# Shaping a minibinder for a tautomerase family protein

Our target is a bacterial tautomerase family protein.

Target sequence: MPLYTAITEEGSISEEMKAEIAKEITRIHNGVMKVPENFVRVVFLSYPRGAGYTGGDRASTGALNCILRSGHAVDEKAEMLKQLWAMFQSLTGIANDQLAISLQEIPSSNAMEMGKIMETVGHE

Starting binder: SEELRRQFERLMRALRDFMEQQAEELEEIEEEDDEEAEEAMMATIETFMRAFAVRLKQLLRRAREEQ

Computed backbone of the complex, before any changes:
Amino acid sequence: MPLYTAITEEGSISEEMKAEIAKEITRIHNGVMKVPENFVRVVFLSYPRGAGYTGGDRASTGALNCILRSGHAVDEKAEMLKQLWAMFQSLTGIANDQLAISLQEIPSSNAMEMGKIMETVGHE
Amino acid sequence: SEELRRQFERLMRALRDFMEQQAEELEEIEEEDDEEAEEAMMATIETFMRAFAVRLKQLLRRAREEQ
């Protein structure tokens, strides 16, 4: 944990850019949240060409979603969101009105890694 | 190619959007004299510029290869 899921239109991101995005996500998360880099997971999920919609209209919509354990400060989450936005928009070219980046916090007791239920993060 | 041109246009729009957002944020930082917000803004700018350079280099390489 964390787990990032990048959802974009098939063919909109080259394999080279996927590798770069994953490296940048890892660097940003480690730098802001101080989580060791080897715990950061990134998966790319593509939807078929023409299957994206924004506001009811066909669009090459994109999302970057992060599931992470709760306990991080509000300012740290805001800083990470801003850096993720800058990186992801720049590498993908997805327009402001077609991109959403979100953090979904879960209690540490709802996360299991290495065969163990996780300990509380940060300010808990 | 048409696809490559669309990707260049998207990258330039991303730059424009980013610059506008930073200009708005800079005004708030100056009014509040907020050093922490200034440091966070600089980190965001560094992230954008690094990513922009990588993406631009990739697009320029693809343009050369399509010749």

Every structure and outcome here is computed, and none comes from a measurement.

## The interface around target Ser90 and Leu91

We begin on binder helix 2 with A51V and R61H. Ala51 rests against target Leu91, and Arg61 forms a salt bridge with target Glu16. This mutant is predicted to bind worse, so the start remains our working design. No reliable pose emerges, leaving both added bulk and a lost charge as suspects.

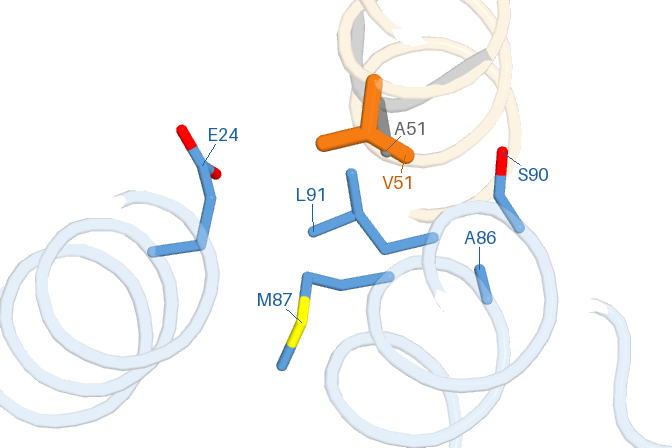
A51V near target Met87, Ser90 and Leu91, with the old side chain gray, the new one orange and target residues blue. Throughout, dashed lines are the polar contacts of just the one model drawn; the discussion ignores those that don't recur across predictions.

Now take A51G, which removes the methyl group touching target Leu91. When you put it into the binder, predicted affinity rises sharply, and this becomes the working design. Gly51 only grazes target Ser90 and Leu91, and some contacts elsewhere disappear. Glycine usually destabilizes helices, so perhaps a closer fit repays that cost.

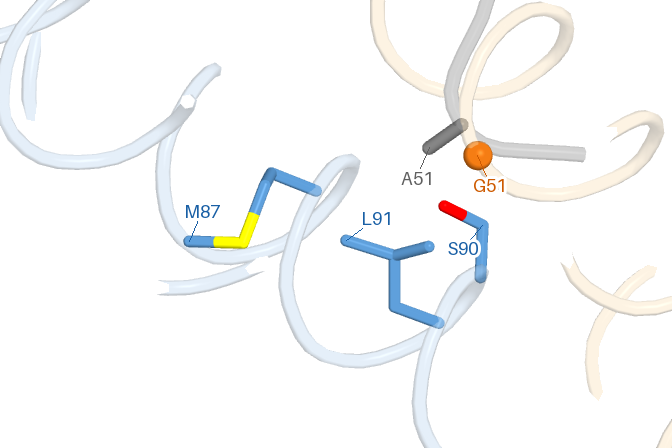
A51G beside target Met87, Ser90 and Leu91.

Next is F48A. Binder Phe48 lies against target Ala86 and Ser90, with a backbone hydrogen bond to the latter. Versus the working design, this mutant is predicted to be far weaker. Alanine keeps the hydrogen bond and the Ala86 contact, which suggests that the ring's broad surface is what matters.

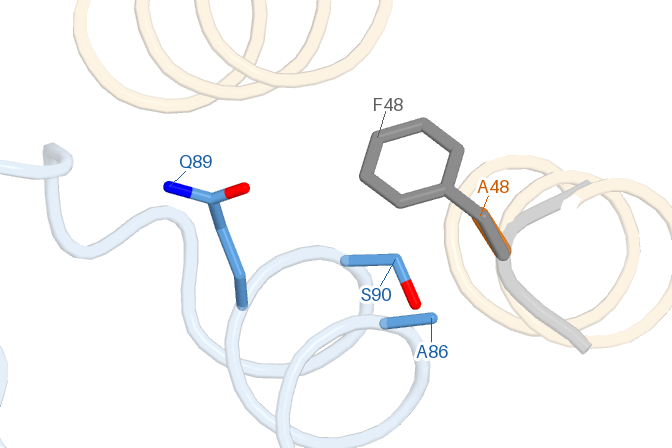
F48A facing target Ala86, Gln89 and Ser90.

What about D17I with G51F? Binder Asp17 touches target Asn96, while Gly51 skims target Ser90 and Leu91. The pair leaves the binder much weaker in the prediction. There is no dependable pose, but a ring at position 51 plausibly crowds the target.

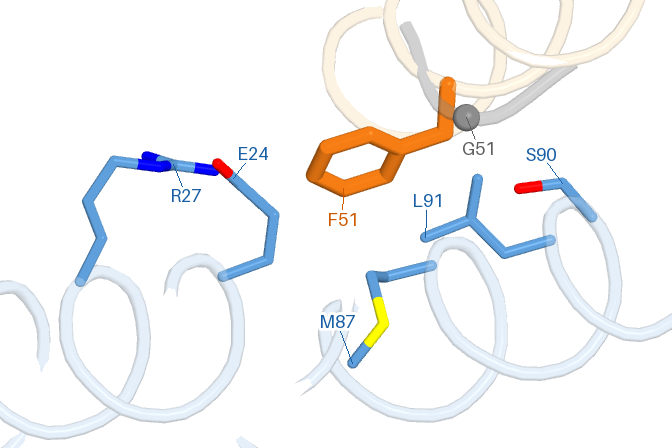
G51F among target Glu24, Met87, Ser90 and Leu91.

## Along the target helix and its neighboring loops

T44I and T47I replace two binder threonines. Thr44 contacts target Lys82, while Thr47 hydrogen-bonds to target Gln83 and touches Ala86 and Met87. The binder bearing both outperforms the working design in predicted binding, so we keep them. Both isoleucines pack against Gln83 and retain the other partners, and binder Arg13 gains a salt bridge to target Asp97. Extra nonpolar surface probably outweighs the lost hydrogen bond.

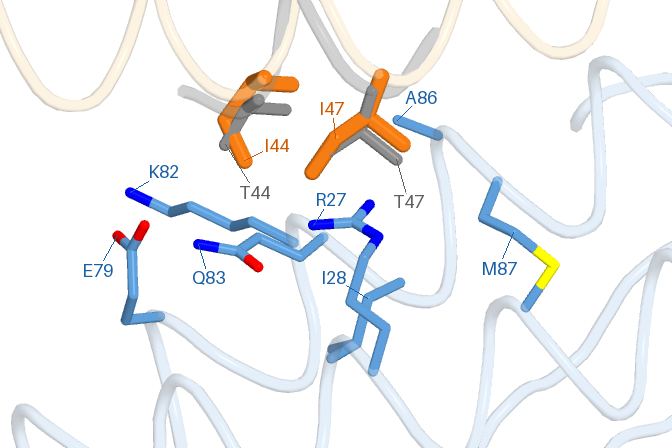
T44I and T47I along target Lys82, Gln83, Ala86 and Met87.

Now consider A14K with R50Q. Binder Ala14 nestles against target Gln89 and Gly93, and Arg50 pairs with target Glu24, close to the like-charged Arg27. This mutant is computed to bind far worse, with no trustworthy pose. Lysine may not fit, or losing the salt bridge may cost more than easing the repulsion gains.

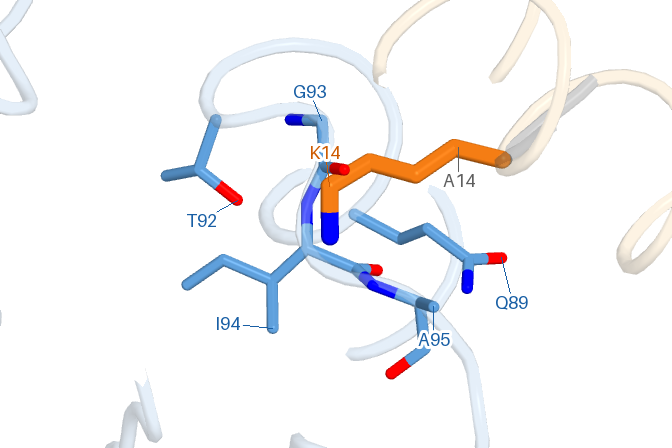
A14K, laid onto the earlier design's pose, near target Gln89 and Gly93.

Q58H changes a glutamine that hydrogen-bonds to target Ser14 and leans on Met17. When you put it in, predicted affinity roughly holds, and we stay with glutamine. Histidine keeps both contacts and adds a hydrogen bond to target Glu16, apparently for little gain.

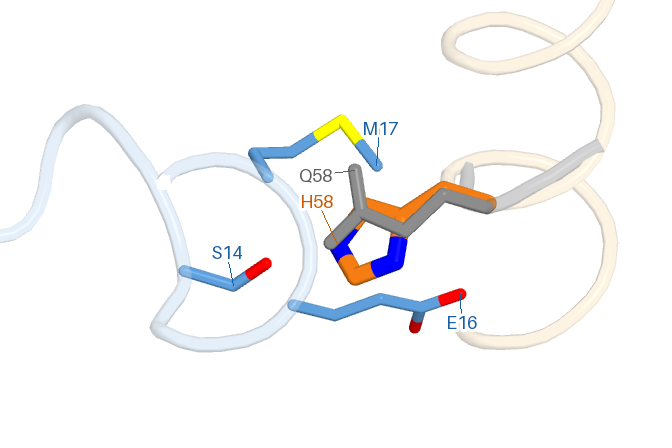
Q58H beside target Ser14, Glu16 and Met17.

Next come A14T and F52T. Binder Ala14 sits against target Gln89 and Gly93, while Phe52 only brushes target Ser90. Versus the working design, we expect this mutant to be the weaker binder. Thr14 loses the Gly93 contact, and binder Arg13 and Asp17 lose bonds to the same target loop. A branched side chain may nudge helix 1 away, though removing Phe52 could also disturb the binder's fold.

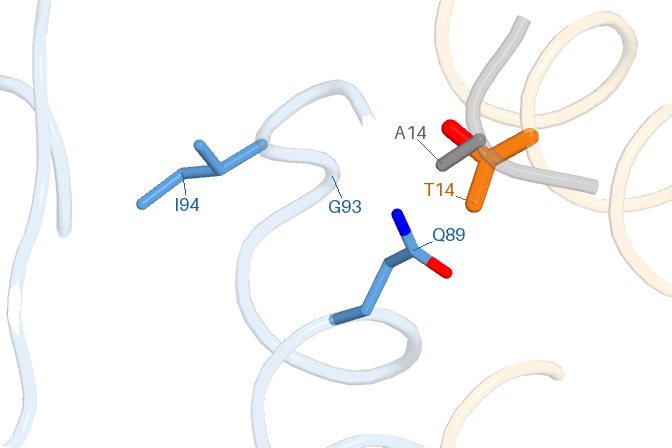
A14T near target Gln89, Gly93 and Ile94.

Now we have A43K with R55N. Binder Ala43 has no steady partner, and Arg55 lies across target Met17 and Leu91. These changes leave the binder stronger in the prediction, and both carry forward. Lys43 scarcely reaches target Gln83, whereas Asn55 keeps Met17 and hydrogen-bonds to the target backbone at Ser90 and Leu91. A short amide plausibly suits the free carbonyls at a helix end, although neither change is tested alone.

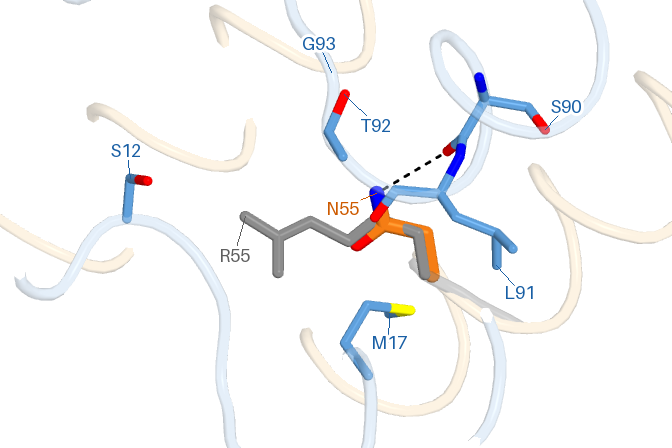
R55N beside target Met17, Ser90 and Leu91.

Then I44T comes with Q58H. Binder Ile44 touches target Lys82 and Gln83, and Gln58 meets target Ser14 and Met17. The binder bearing both is predicted to perform like the working design, which we retain. Thr44 makes only glancing contacts, and His58 rests on target Glu16 and Met17. Since Q58H alone is about neutral, this hints that Ile47 supplies most of the isoleucine pair's benefit.

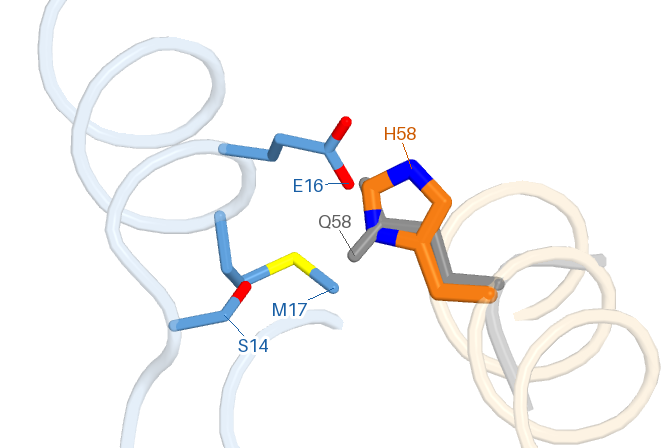
Q58H with target Ser14, Glu16 and Met17.

## From target Glu79 to Asn96

Take Q21D with A40S. Binder Gln21 lightly contacts target Trp85 and Asn96, and Ala40 just reaches target Glu79. This mutant is predicted to bind better, and it becomes the working design. Asp21 hydrogen-bonds to Asn96, Ser40 does so to Glu79, and binder Phe18 settles onto target Ala86. Short polar groups seem to turn loose contacts into defined ones, though we cannot divide the credit.

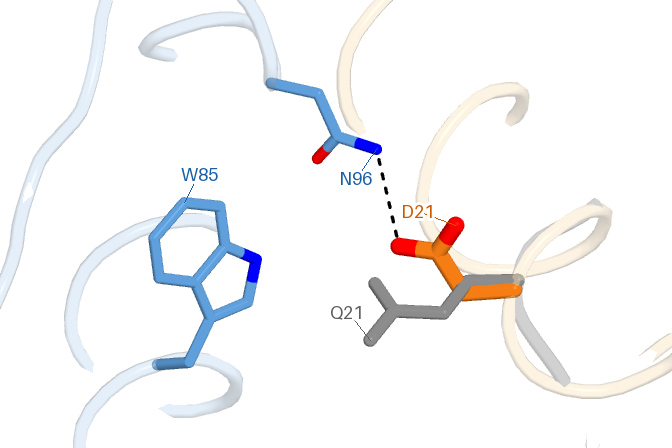
Q21D near target Trp85 and Asn96.

Next are I44L and F52E. Binder Ile44 leans on target Lys82, and Phe52 grazes target Ser90. When you put these in, computed affinity falls steeply, and no convincing pose remains. One possibility is that glutamate puts a charge where the binder's own packing needs a nonpolar group.

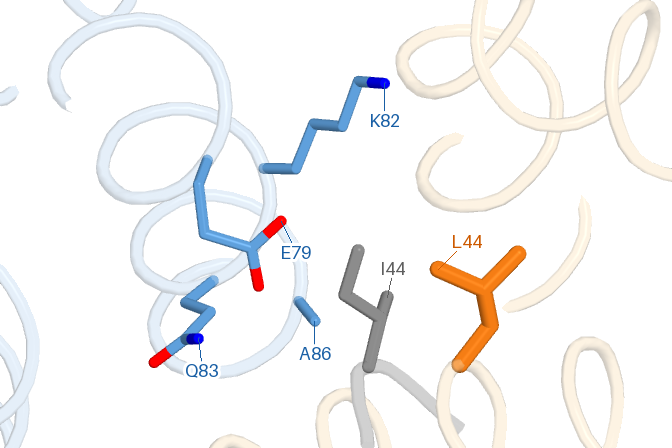
I44L, laid onto the earlier design's pose, near target Lys82 and Gln83.

I44L now appears with A14L, so we alter the contact with target Lys82 and those with Gln89 and Gly93. Versus the working design, this mutant is predicted to be weaker. The leucines keep those partners, but binder Asp17 loses target Asn96, and binder Phe18 loses target Ala86. Bulk at position 14 may again displace helix 1. Because a pose survives here, F52E looks the likelier cause of the previous mutant's larger drop.

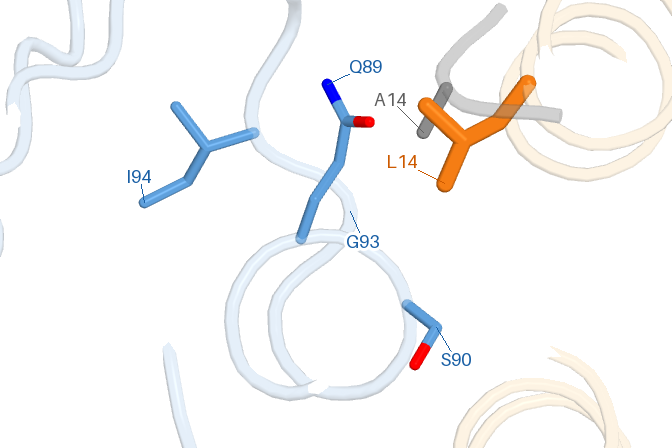
A14L beside target Gln89, Ser90 and Gly93.

## Around target Ser90 and Gly93

Consider G51H with Q58N. Binder Gly51 skims target Ser90 and Leu91, while Gln58 engages target Ser14 and Met17. The pair leaves the binder far weaker as modelled. His51 gains contacts, including a hydrogen bond to target Glu24, but binder Phe48 loses its hydrogen bond, binder Val54 leaves target Met17 and Leu91, and Asn58 finds no lasting partner. Histidine probably props the helices apart.

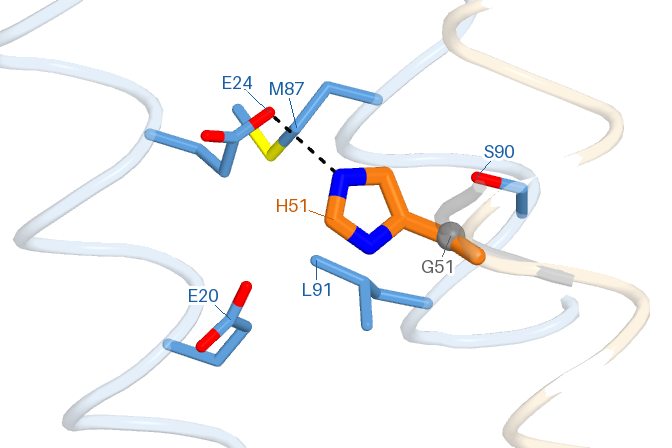
G51H among target Glu20, Glu24, Met87 and Leu91.

F48V replaces the ring covering target Ala86, Gln89 and Ser90. The binder bearing it falls far short of the working design in predicted binding. Valine hardly reaches Ala86 and Ser90, and contacts from binder Ala14 and Asp17 are lost too. Like alanine, it seems too small for this patch.

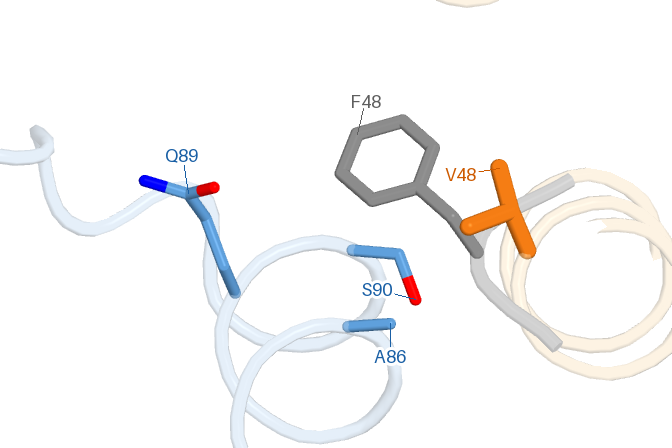
F48V facing target Ala86, Gln89 and Ser90.

What about F18W with F48Y? Both phenylalanines touch target Ala86, and Phe48 also covers target Gln89 and Ser90. This mutant is expected to bind much worse. Tyr48 keeps the old contacts, Trp18 touches the target only loosely, and binder Asp17 loses its hydrogen bond to target Asn96. The larger indole or a poorly accommodated hydroxyl could be responsible; the contacts do not settle it.

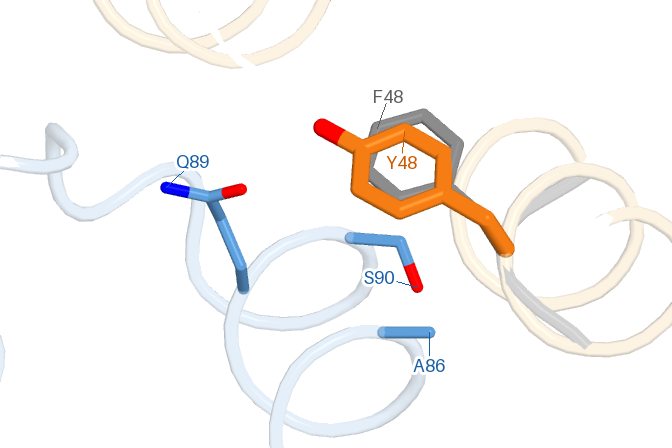
F48Y against target Ala86, Gln89 and Ser90.

R10Y replaces an arginine in faint contact with target Ser12, Ser60 and Thr92 through Ile94. When you put it in, predicted affinity stays about level, so we keep arginine. Tyr10 merely brushes target Gly93, suggesting a peripheral position.

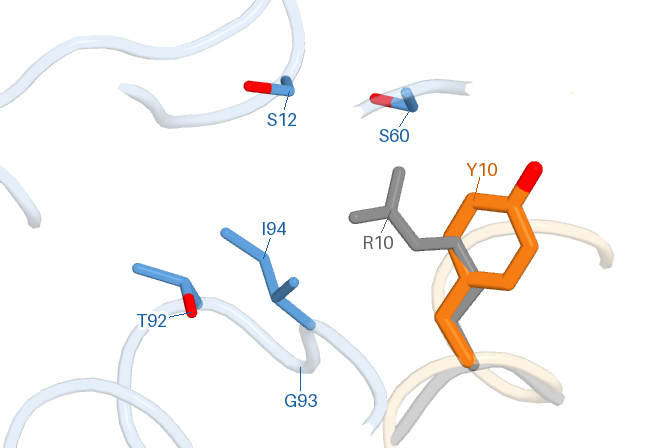
R10Y near target Ser12, Ser60 and Gly93.

## What this target wants

The best design carries Q21D, A40S, A43K, T44I, T47I, A51G and R55N, and is predicted to bind far better than the start.

Final binder: SEELRRQFERLMRALRDFMEDQAEELEEIEEEDDEEAEESMMKIIEIFMRGFAVNLKQLLRRAREEQ

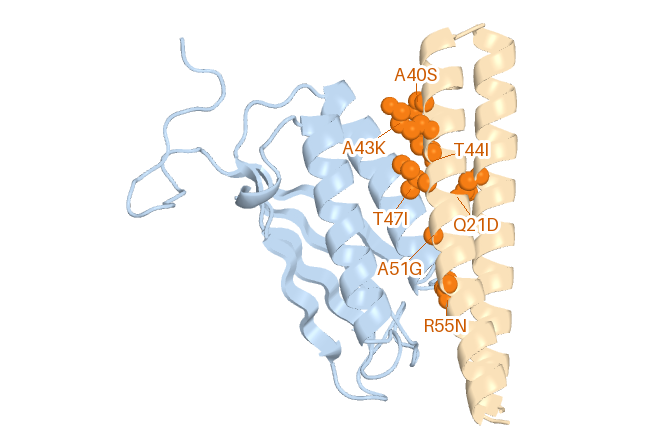
The final complex, with the target pale blue, the binder pale orange and side chains that differ from the start as orange spheres.

The predictions favor a close, nonpolar fit against the target helix from Gln83 to Leu91. On the binder, single changes support phenylalanine at 48 and glycine at 51. Paired changes point to isoleucine at 47 and a small alanine at 14, while position 44 seems to accept isoleucine or threonine.

Around that center, they favor short polar side chains on the binder: Asn55 for the backbone of target Ser90 and Leu91, Asp17 and Asp21 for target Asn96, and Ser40 for target Glu79. Glutamine or histidine serves at 58. Binder Arg50 and Arg61 retain salt bridges to target Glu24 and Glu16, though neither is tested alone.

The predictions disfavor shrinking binder Phe48 and, less certainly, enlarging positions 14 or 51, making Phe52 polar, or enlarging Phe18 and Phe48 together. They reward a new contact mainly when its neighbors can stay seated.